# Nanobody substitutions against the YcgL domain-containing protein ENI98_03770

Target sequence: MMKIFNCSVYKSTRKMDTYLFVPLNTELENLPSALLETLGKLEHVMDLTLSEEKKLARNNSRKVIQSLKTEGYYLQLPALSQPIVP

Starting nanobody, numbered sequentially like the target rather than by an antibody scheme: QVQLVESGGGSVQAGGSLRLSCAASGSLDDMNILGWFRQAPGKEREGVAALIRSLDATYYANSVKGRFTVSLDNAKNTVYLQMNSLKPEDTALYYCAADRSSNLDLIVRADLAYWGQGTQVTVSA

The predicted pose of the binder on its target:
């Protein structure tokens, strides 16, 4: 049985190409204040369903889901920090 | 360079089902966002469903959630959209699109790099 994790994605208005993932229905005000100050105003982008089972040949969903479960958010930084895909 | 070709559109009565196919003429290995978009007469093009491969994630517009399913068959280099419980409001020209980027805004803005020609879906009451 596939396990899934539903989340909301917000975009930082202060940090270019920076996305904040939170569990669905998270109250953003409960996130660490330093994080919110760094990101500035947040705009909702979309809701996503993440799969714990690898289906799509790229292997980052487990990391994101683990962060959502343990920290209550996952911060995705701009493409420059992303690994080069072969 | 990738070319995308949609098929499977047609006319169906409300409550019916259709399966759209999007065959790629080049490799999809470099593509991160693979999805379906639609444009109804007089409306802006909107995202319907997408796969985000870097996150092993799926996106669905609220209007189609629970009724539509997007999937990828790597062996056939083909993206599918299974559309169930169709409503007249689903009537639109449906496009397949792809992008290498992890920029999720592209889905909301319908601003992906590669687009098919579209296939018409018409749902009568």
């Amino acid at each position: 049985m596939m396990k899934i994790f539903n989340c909301s994605v917000y975009k930082s208005t202060r940090k270019m190409d920076t996305y904040l993932f939170v569990p669905l229905n998270t109250e953003l005000e409960n996130l660490p204040s330093a994080l919110l100050e760094t990101l500035g105003k947040l705009e909702h982008v979309m809701d996503l369903t993440l799969s714990e089972e690898k289906k799509l040949a790229r292997n980052n969903s487990r990391k994101v889901i683990q962060s959502l479960k343990t920290e209550g958010y996952y911060l995705q930084l701009p493409a420059l920090s992303q690994p080069i895909v072969p | 360079q990738v070319q995308l070709v949609e098929s499977g559109g047609g006319s169906v009565q409300a409550g019916g089902s259709l399966r759209l196919s999007c065959a790629a003429s080049g490799s999809l290995d470099d593509m991160n966002i693979l999805g379906w978009f639609r444009q109804a007469p007089g409306k802006e093009r909107e995202g319907v469903a997408a796969l985000i491969r870097s996150l092993d994630a799926t996106y669905y517009a609220n209007s189609v959630k629970g009724r539509f399913t997007v999937s990828l068959d790597n062996a056939k280099n083909t993206v599918y959209l299974q559309m169930n419980s169709l409503k007249p409001e689903d009537t639109a020209l449906y496009y397949c699109a792809a992008d290498r980027s992890s920029n999720l805004d592209l889905i909301v803005r319908a601003d992906l790099a590669y687009w098919g020609q579209g296939t018409q879906v018409t749902v009568s009451a």

All structures and outcomes here are computational predictions about the binding interface, not measurements.

## N32Q

Binder N32, in CDR1, only grazes target R58. Benchmarked against the starting design, which is the first template, N32Q ranks about equally for predicted binding. The glutamine finds no steady partner, and binder R53 stops packing on target L56. Neither contact seems to matter much, and the template stays.

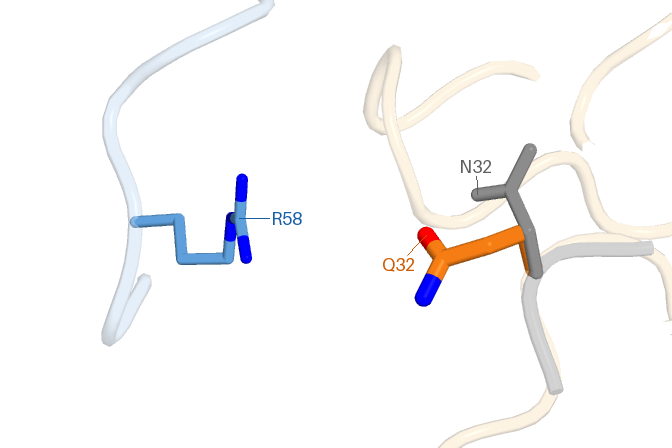
N32Q beside target R58, with the old side chain in gray, the new one in orange and the target in blue. Throughout, dashed lines are the polar contacts of just the one model drawn; the discussion ignores those that don't recur across predictions.

## D56Y

Binder D56, in CDR2, pairs backbone to backbone with target S51, hydrogen-bonds to the backbone of target K55 and packs on K55 and L56. In the model, D56Y neither helps nor hurts binding appreciably. Tyrosine keeps the backbone pairing and packs on target S51 and L56, but the K55 contacts go, as does binder R53's packing on L56. The trade looks even, and aspartate remains.

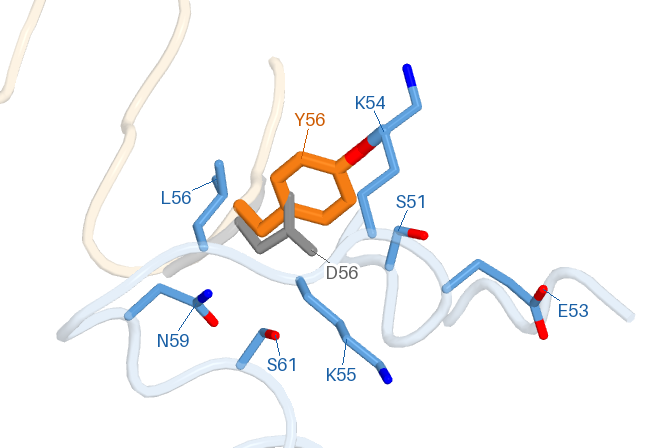
D56Y among target S51, K55 and L56.

## N103Y

Binder N103, in CDR3, hydrogen-bonds to target Y19. N103Y is predicted to make the binder more potent than the template. The ring packs on target D17 and Y19, binder D105 gains a hydrogen bond to Y19, and the backbone of binder S102 gains one to target Q76. Aromatic packing probably helps seat this stretch of the loop. This mutant becomes the template.

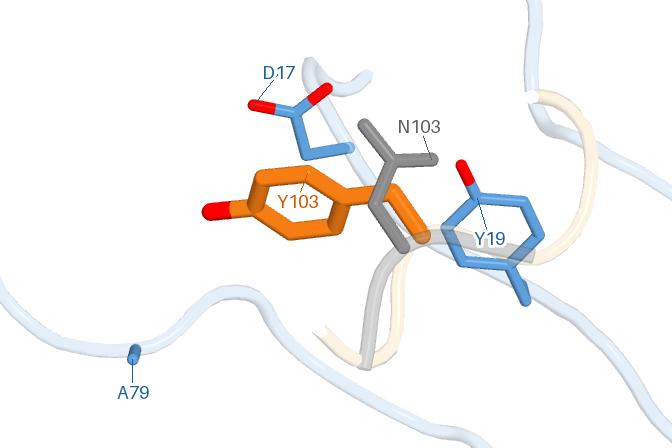
N103Y with target D17, Y19 and A79.

## T58H/D105L

Binder T58, in CDR2, pairs its backbone with target strand residue T49. Binder D105, in CDR3, forms a salt bridge with target K11, hydrogen-bonds to Y19 and packs on both. My read of the prediction for T58H/D105L is a probable loss in affinity, so the template stands.

Histidine preserves the pairing. Leucine packs on target K11 and V45 but cannot supply the salt bridge or hydrogen bond, and neighboring CDR3 contacts with target Y19, F21 and Q76 disappear. The missing carboxylate is the likelier cause, though neither substitution is tested alone.

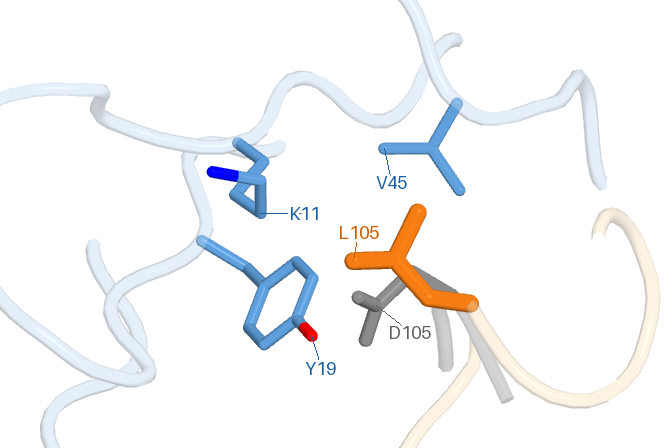
D105L with target K11, Y19 and V45.

## S54G/T58S

Both CDR2 residues make backbone-to-backbone hydrogen bonds, binder S54 with target N60 and binder T58 with target T49. S54G/T58S impairs modelled binding and is set aside. Both bonds survive, while binder S102 loses its bond to target Q76. Glycine and an unbranched serine may leave CDR2 more flexible, but the local contacts do not explain the decline.

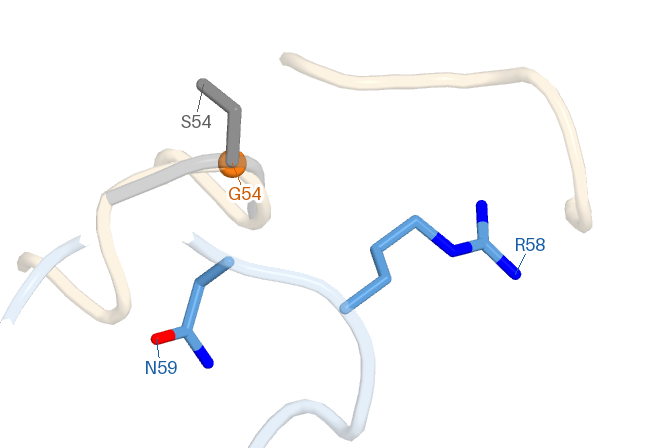
S54G near target R58 and N59.

## D56S

In the current template, binder D56 holds the target through its backbone pairing with S51. The computed result for D56S is tighter binding. Serine keeps that pairing, and its backbone makes a further hydrogen bond to target S51. A small side chain may let the main chain settle closer, an advantage that bulky tyrosine would not offer. D56S joins N103Y in the template.

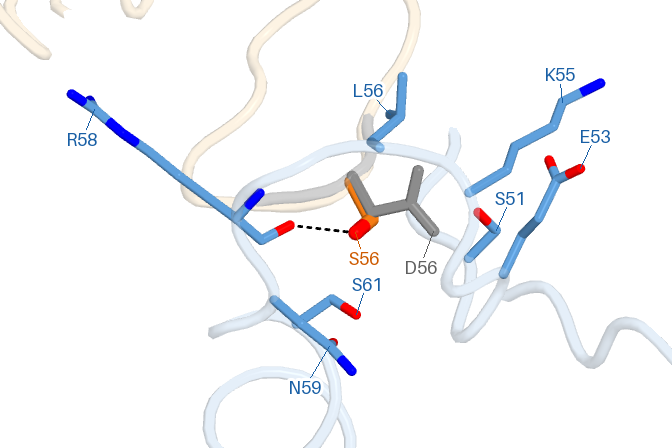
D56S with target S51, E53 and N59.

## N32R/L104F

Binder N32 has no steady target contact, while binder L104, in CDR3, packs on the hydrophobic strand residues V9, F21 and M46 of the target. Against the template, N32R/L104F ranks lower for predicted binding and is dropped.

Arginine finds no lasting partner. Phenylalanine keeps leucine's contacts and adds target Y19 and Q76, and binder I52 gains packing on target L48. However, binder Y103 leaves Y19, S102 loses its Q76 bond and A57 leaves target L50. The ring may be displacing its neighbors, although an effect of the arginine cannot be excluded.

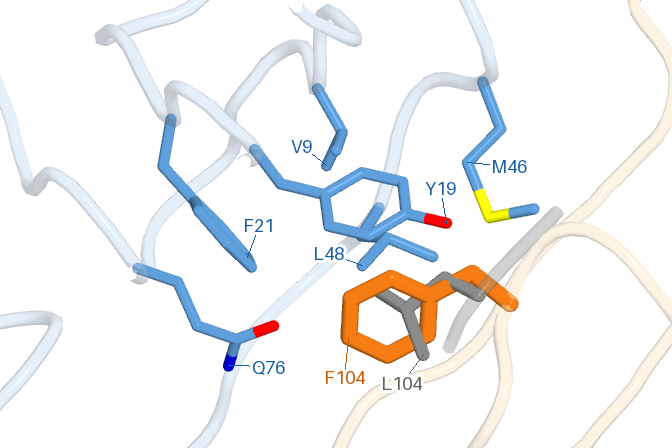
L104F among target V9, Y19, F21, M46 and Q76.

## N32P/S102N

Binder N32 sits clear of the target, and binder S102, in CDR3, hydrogen-bonds through its backbone to target Q76. Evaluated together, N32P/S102N hurts predicted binding. Proline makes no steady contact and asparagine keeps the Q76 bond, so the contacts offer no explanation. The template is unchanged.

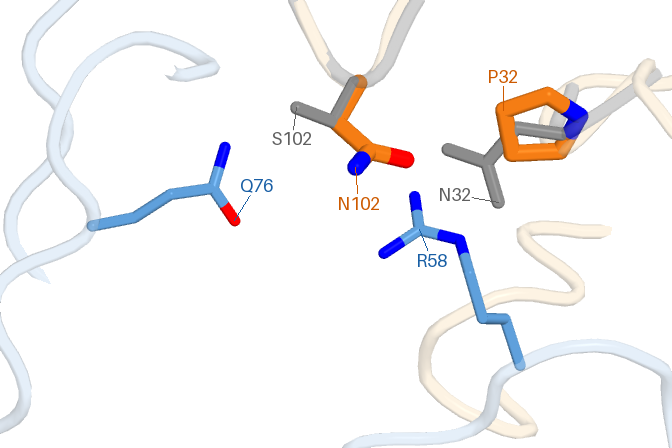
S102N and N32P with target Q76 and R58.

## L55Q

Binder L55, in CDR2, packs on target F21. L55Q is expected to leave the binder far less potent, and leucine stays.

Glutamine still touches F21 and adds a hydrogen bond to target Q76. Binder I52 and A57 pick up target L48, and the backbone of binder L104 bonds to target Y19. Against these gains, the pairing of binder S54 with target N60 breaks, A57 leaves target L50 and Y103 leaves Y19. A polar amide probably suits this hydrophobic site poorly, and the new bonds do not compensate.

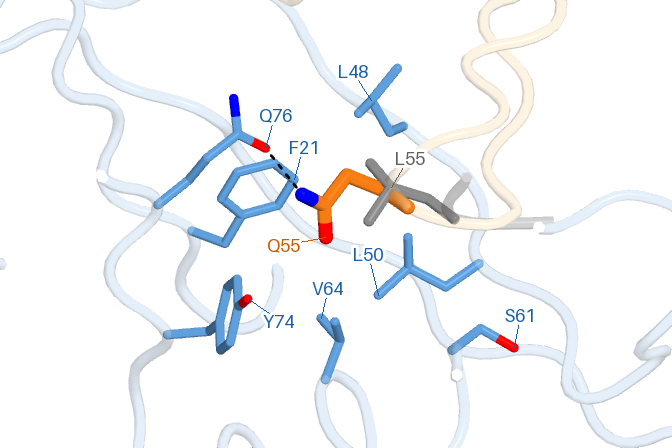
L55Q with target F21, L50, V64 and Q76.

## S56N/Y103N

Binder S56 bonds to target S51 through its backbone, and binder Y103 packs on target D17 and Y19. The model suggests a probable loss in affinity for S56N/Y103N, and neither substitution is kept.

N56 retains the backbone pairing, bonds to the backbone of target S51 and packs on target S51 and K54. N103 returns to its original hydrogen bond with target Y19, while binder D105 loses its Y19 bond and its packing on target V45. Undoing the earlier tyrosine gain could account for the result, leaving the effect of S56N uncertain.

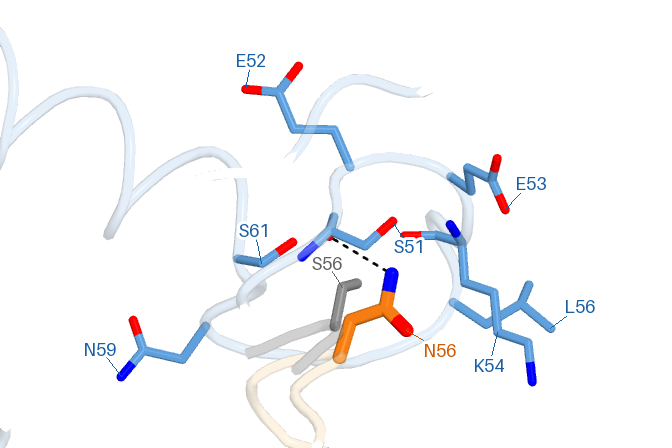
S56N with target S51, K54 and N59.

## L104M/D105N

Binder L104 packs on target V9, F21 and M46. Binder D105 touches target K11, Y19 and V45, with its salt bridge to K11 and hydrogen bond to Y19. L104M/D105N severely impairs predicted binding and is not carried forward.

Methionine packs on target Y19 and M46 but gives up V9 and F21. Asparagine, close to aspartate in shape but uncharged, only skims its former partners. That points again to the charge at 105, though the methionine may contribute.

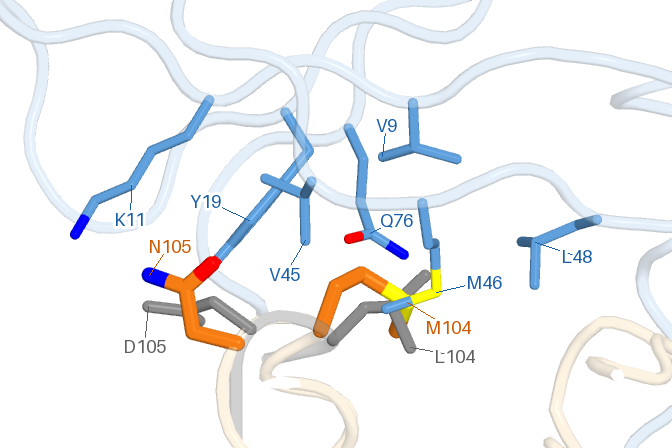
L104M and D105N with target V9, K11, Y19, V45 and M46.

## S102T/L104P

Binder S102 makes its backbone bond to target Q76, and binder L104 lies against target V9, F21 and M46. For S102T/L104P, computed binding is tighter, and both substitutions enter the template.

Threonine keeps the Q76 bond. Proline trades leucine's contacts for packing on target Y19, while binder I52 gains target L48 and binder V108 gains M46. Proline and a β-branched threonine both restrict the backbone, so they may hold CDR3 in a favorable shape. The credit belongs to the pair.

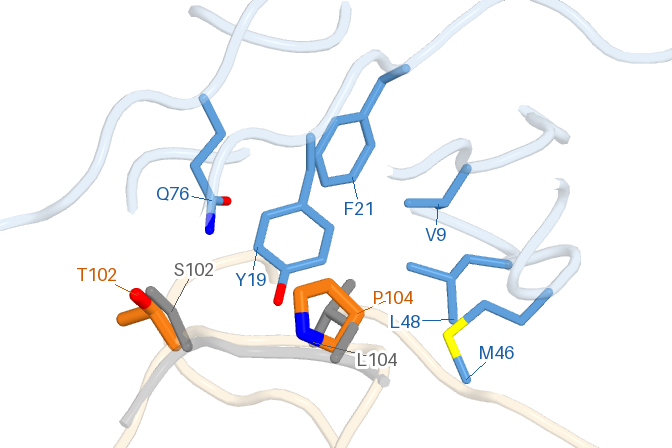
L104P and S102T with target Y19, F21, M46 and Q76.

## Y59W

Binder Y59, in CDR2, packs on target M46. Compared with the template, Y59W ranks about level for predicted binding. The larger ring reaches target L48 as well as M46, but binder V108 loses its packing on target V45. These changes plausibly cancel, and tyrosine is retained.

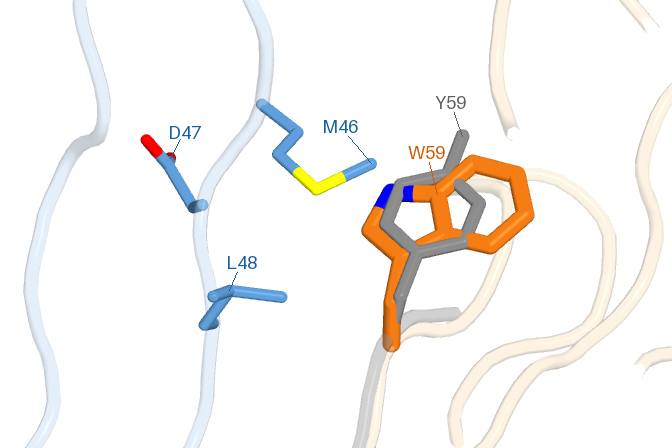
Y59W with target M46, D47 and L48.

## L55S

Binder L55 still rests on target F21. In the model, L55S hurts binding badly, so the template holds.

Serine leaves F21 and touches target V64. Binder S54 loses its pairing with target N60, and binder S56 loses hydrogen bonds to target S51 and N59. New contacts with target L48, R58 and S61 do not make up the difference. Leucine appears to position the surrounding CDR2 residues as well as covering F21.

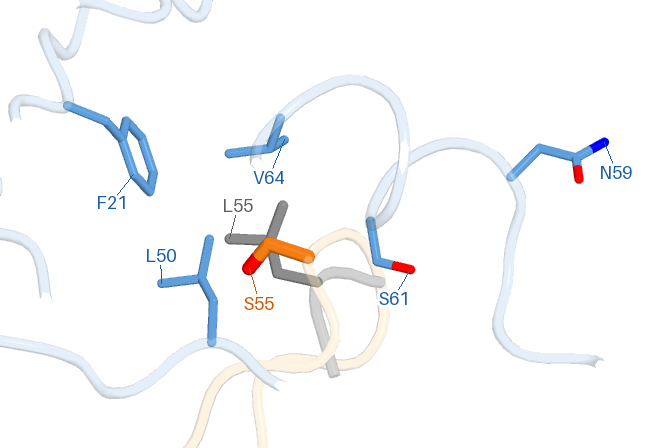
L55S with target F21, S61 and V64.

## L55V

Here the leucine on target F21 is exchanged for a shorter hydrophobic residue. L55V is predicted to make the binder less potent and is not adopted.

Valine packs on target F21 and V64, but binder S54 and S56 lose the same hydrogen bonds as with L55S. The penalty is milder than for serine or glutamine. This suggests that hydrophobicity meets part of the need, while leucine's length and shape keep CDR2 aligned.

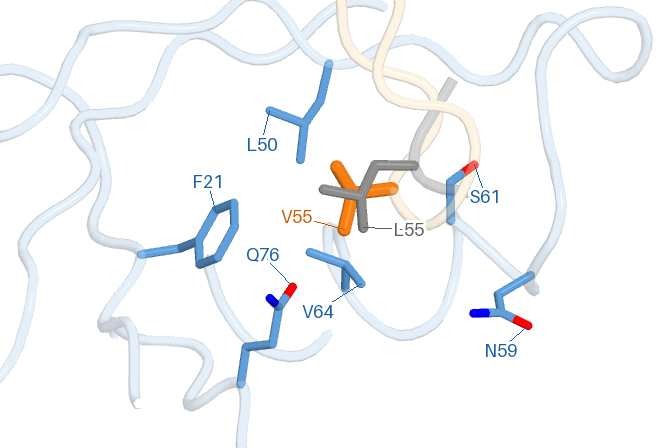
L55V with target F21, L50 and V64.

## S54G/D105E

Binder S54 pairs with the backbone of target N60 at a helix, and binder D105 engages target K11, Y19 and V45. My reading of the model for S54G/D105E is a probable large loss in affinity. The template stays.

Glutamate keeps the K11 salt bridge and Y19 hydrogen bond, though not the V45 packing. Glycine only brushes target R58, N60 and S61, and binder S56 loses bonds to target S51 and N59. Binder T102 now bonds to target Q76 through its side chain instead of its backbone. A loosened CDR2 would fit both S54G mutants, but the longer acid may also shift CDR3.

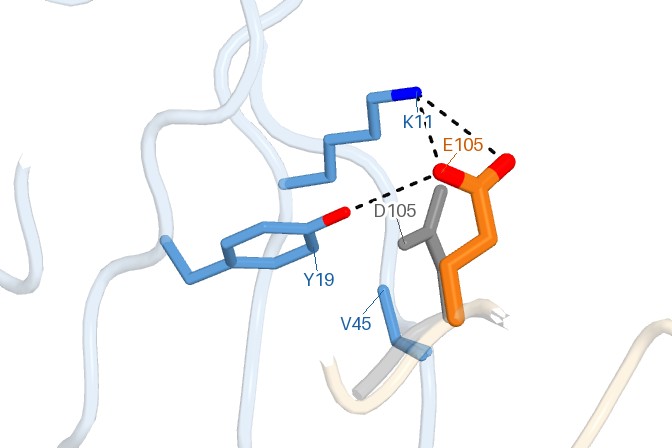
D105E with target K11, Y19 and V45.

## S56N/P104H

Binder S56 hydrogen-bonds to target S51 and N59 and packs on target E53. Binder P104 packs on target Y19. S56N/P104H sharply impairs predicted binding and is discarded.

Asparagine keeps the S51 pairing but loses the N59 hydrogen bond and E53 contact. Histidine touches target Y19, F21, M46 and Q76 and hydrogen-bonds to Q76, and binder R109 no longer sits near the like charge of target K11. Those apparent gains do not rescue the mutant. Losing proline's rigidity or serine's close fit could be responsible.

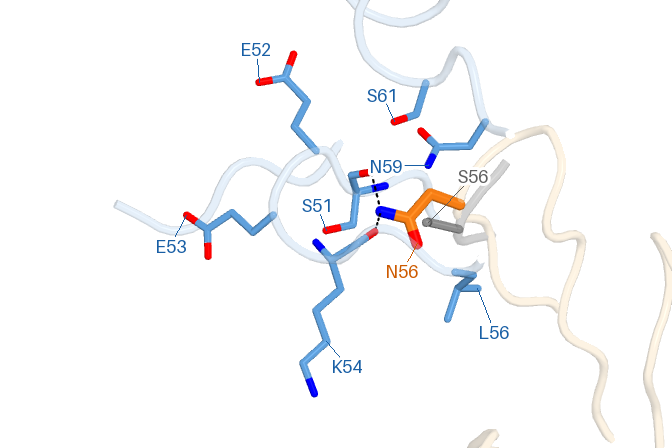
S56N with target S51, E53 and N59.

## D29L

Binder D29, in CDR1, makes only glancing contact with target R58. Computed binding for D29L is essentially unaltered. Leucine has no steady target contact, consistent with a peripheral position, and aspartate is kept.

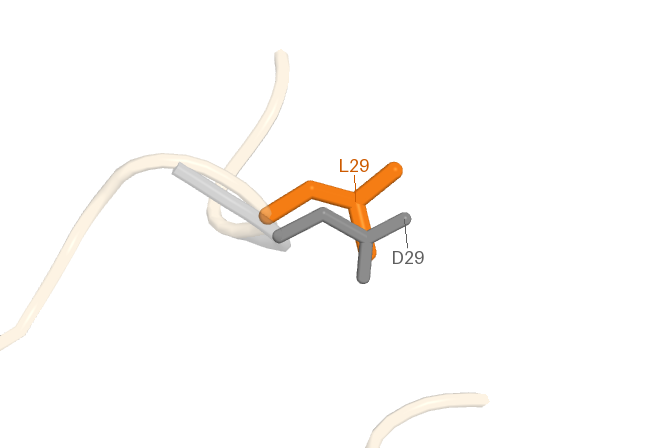
D29L, with no target residue close enough to be drawn.

## The resulting design

The best design overall carries D56S/S102T/N103Y/L104P. It ranks far above the starting nanobody for predicted binding, and its interface is modelled with confidence.

Final sequence: QVQLVESGGGSVQAGGSLRLSCAASGSLDDMNILGWFRQAPGKEREGVAALIRSLSATYYANSVKGRFTVSLDNAKNTVYLQMNSLKPEDTALYYCAADRSTYPDLIVRADLAYWGQGTQVTVSA

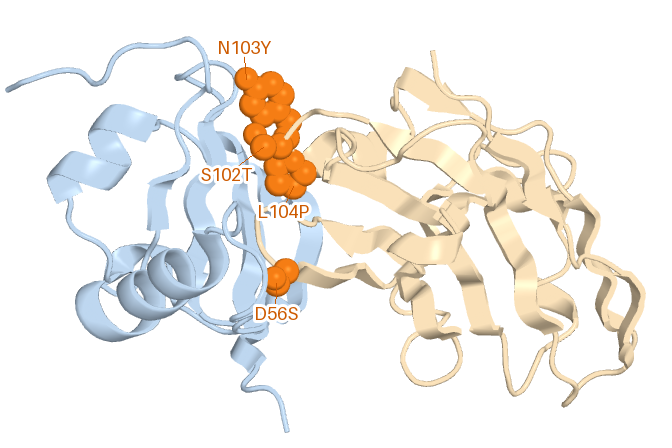
The whole final complex, with the target in pale blue, the binder in pale orange and the side chains that differ from the start as orange spheres.

## What this target wants from a binder

The predictions favor a CDR2 whose backbone meets the target's, with binder S54 on N60, S56 on S51 and T58 on T49. Leucine at 55, against target F21, is the clearest side-chain preference, since polar replacements are heavily penalized and even valine falls short. A small serine is favored at 56, and either tyrosine or tryptophan serves at 59 over target M46. Binder I52, I107 and V108 add hydrophobic packing on target L48, M46 and V45.

In CDR3, the predictions favor tyrosine at 103 against target D17 and Y19, threonine at 102 together with proline at 104, and aspartate at 105 for the K11 salt bridge and Y19 hydrogen bond.

Glycine at 54, asparagine at 56, larger side chains at 104 and replacements for D105 are best avoided, though each is tested only alongside another substitution. CDR1 positions 29 and 32 offer no predicted gain in these mutants. Extra contacts at one residue are a poor guide here, especially when they come at the cost of the CDR2 backbone bonds or the CDR3 contacts around target Y19 and K11.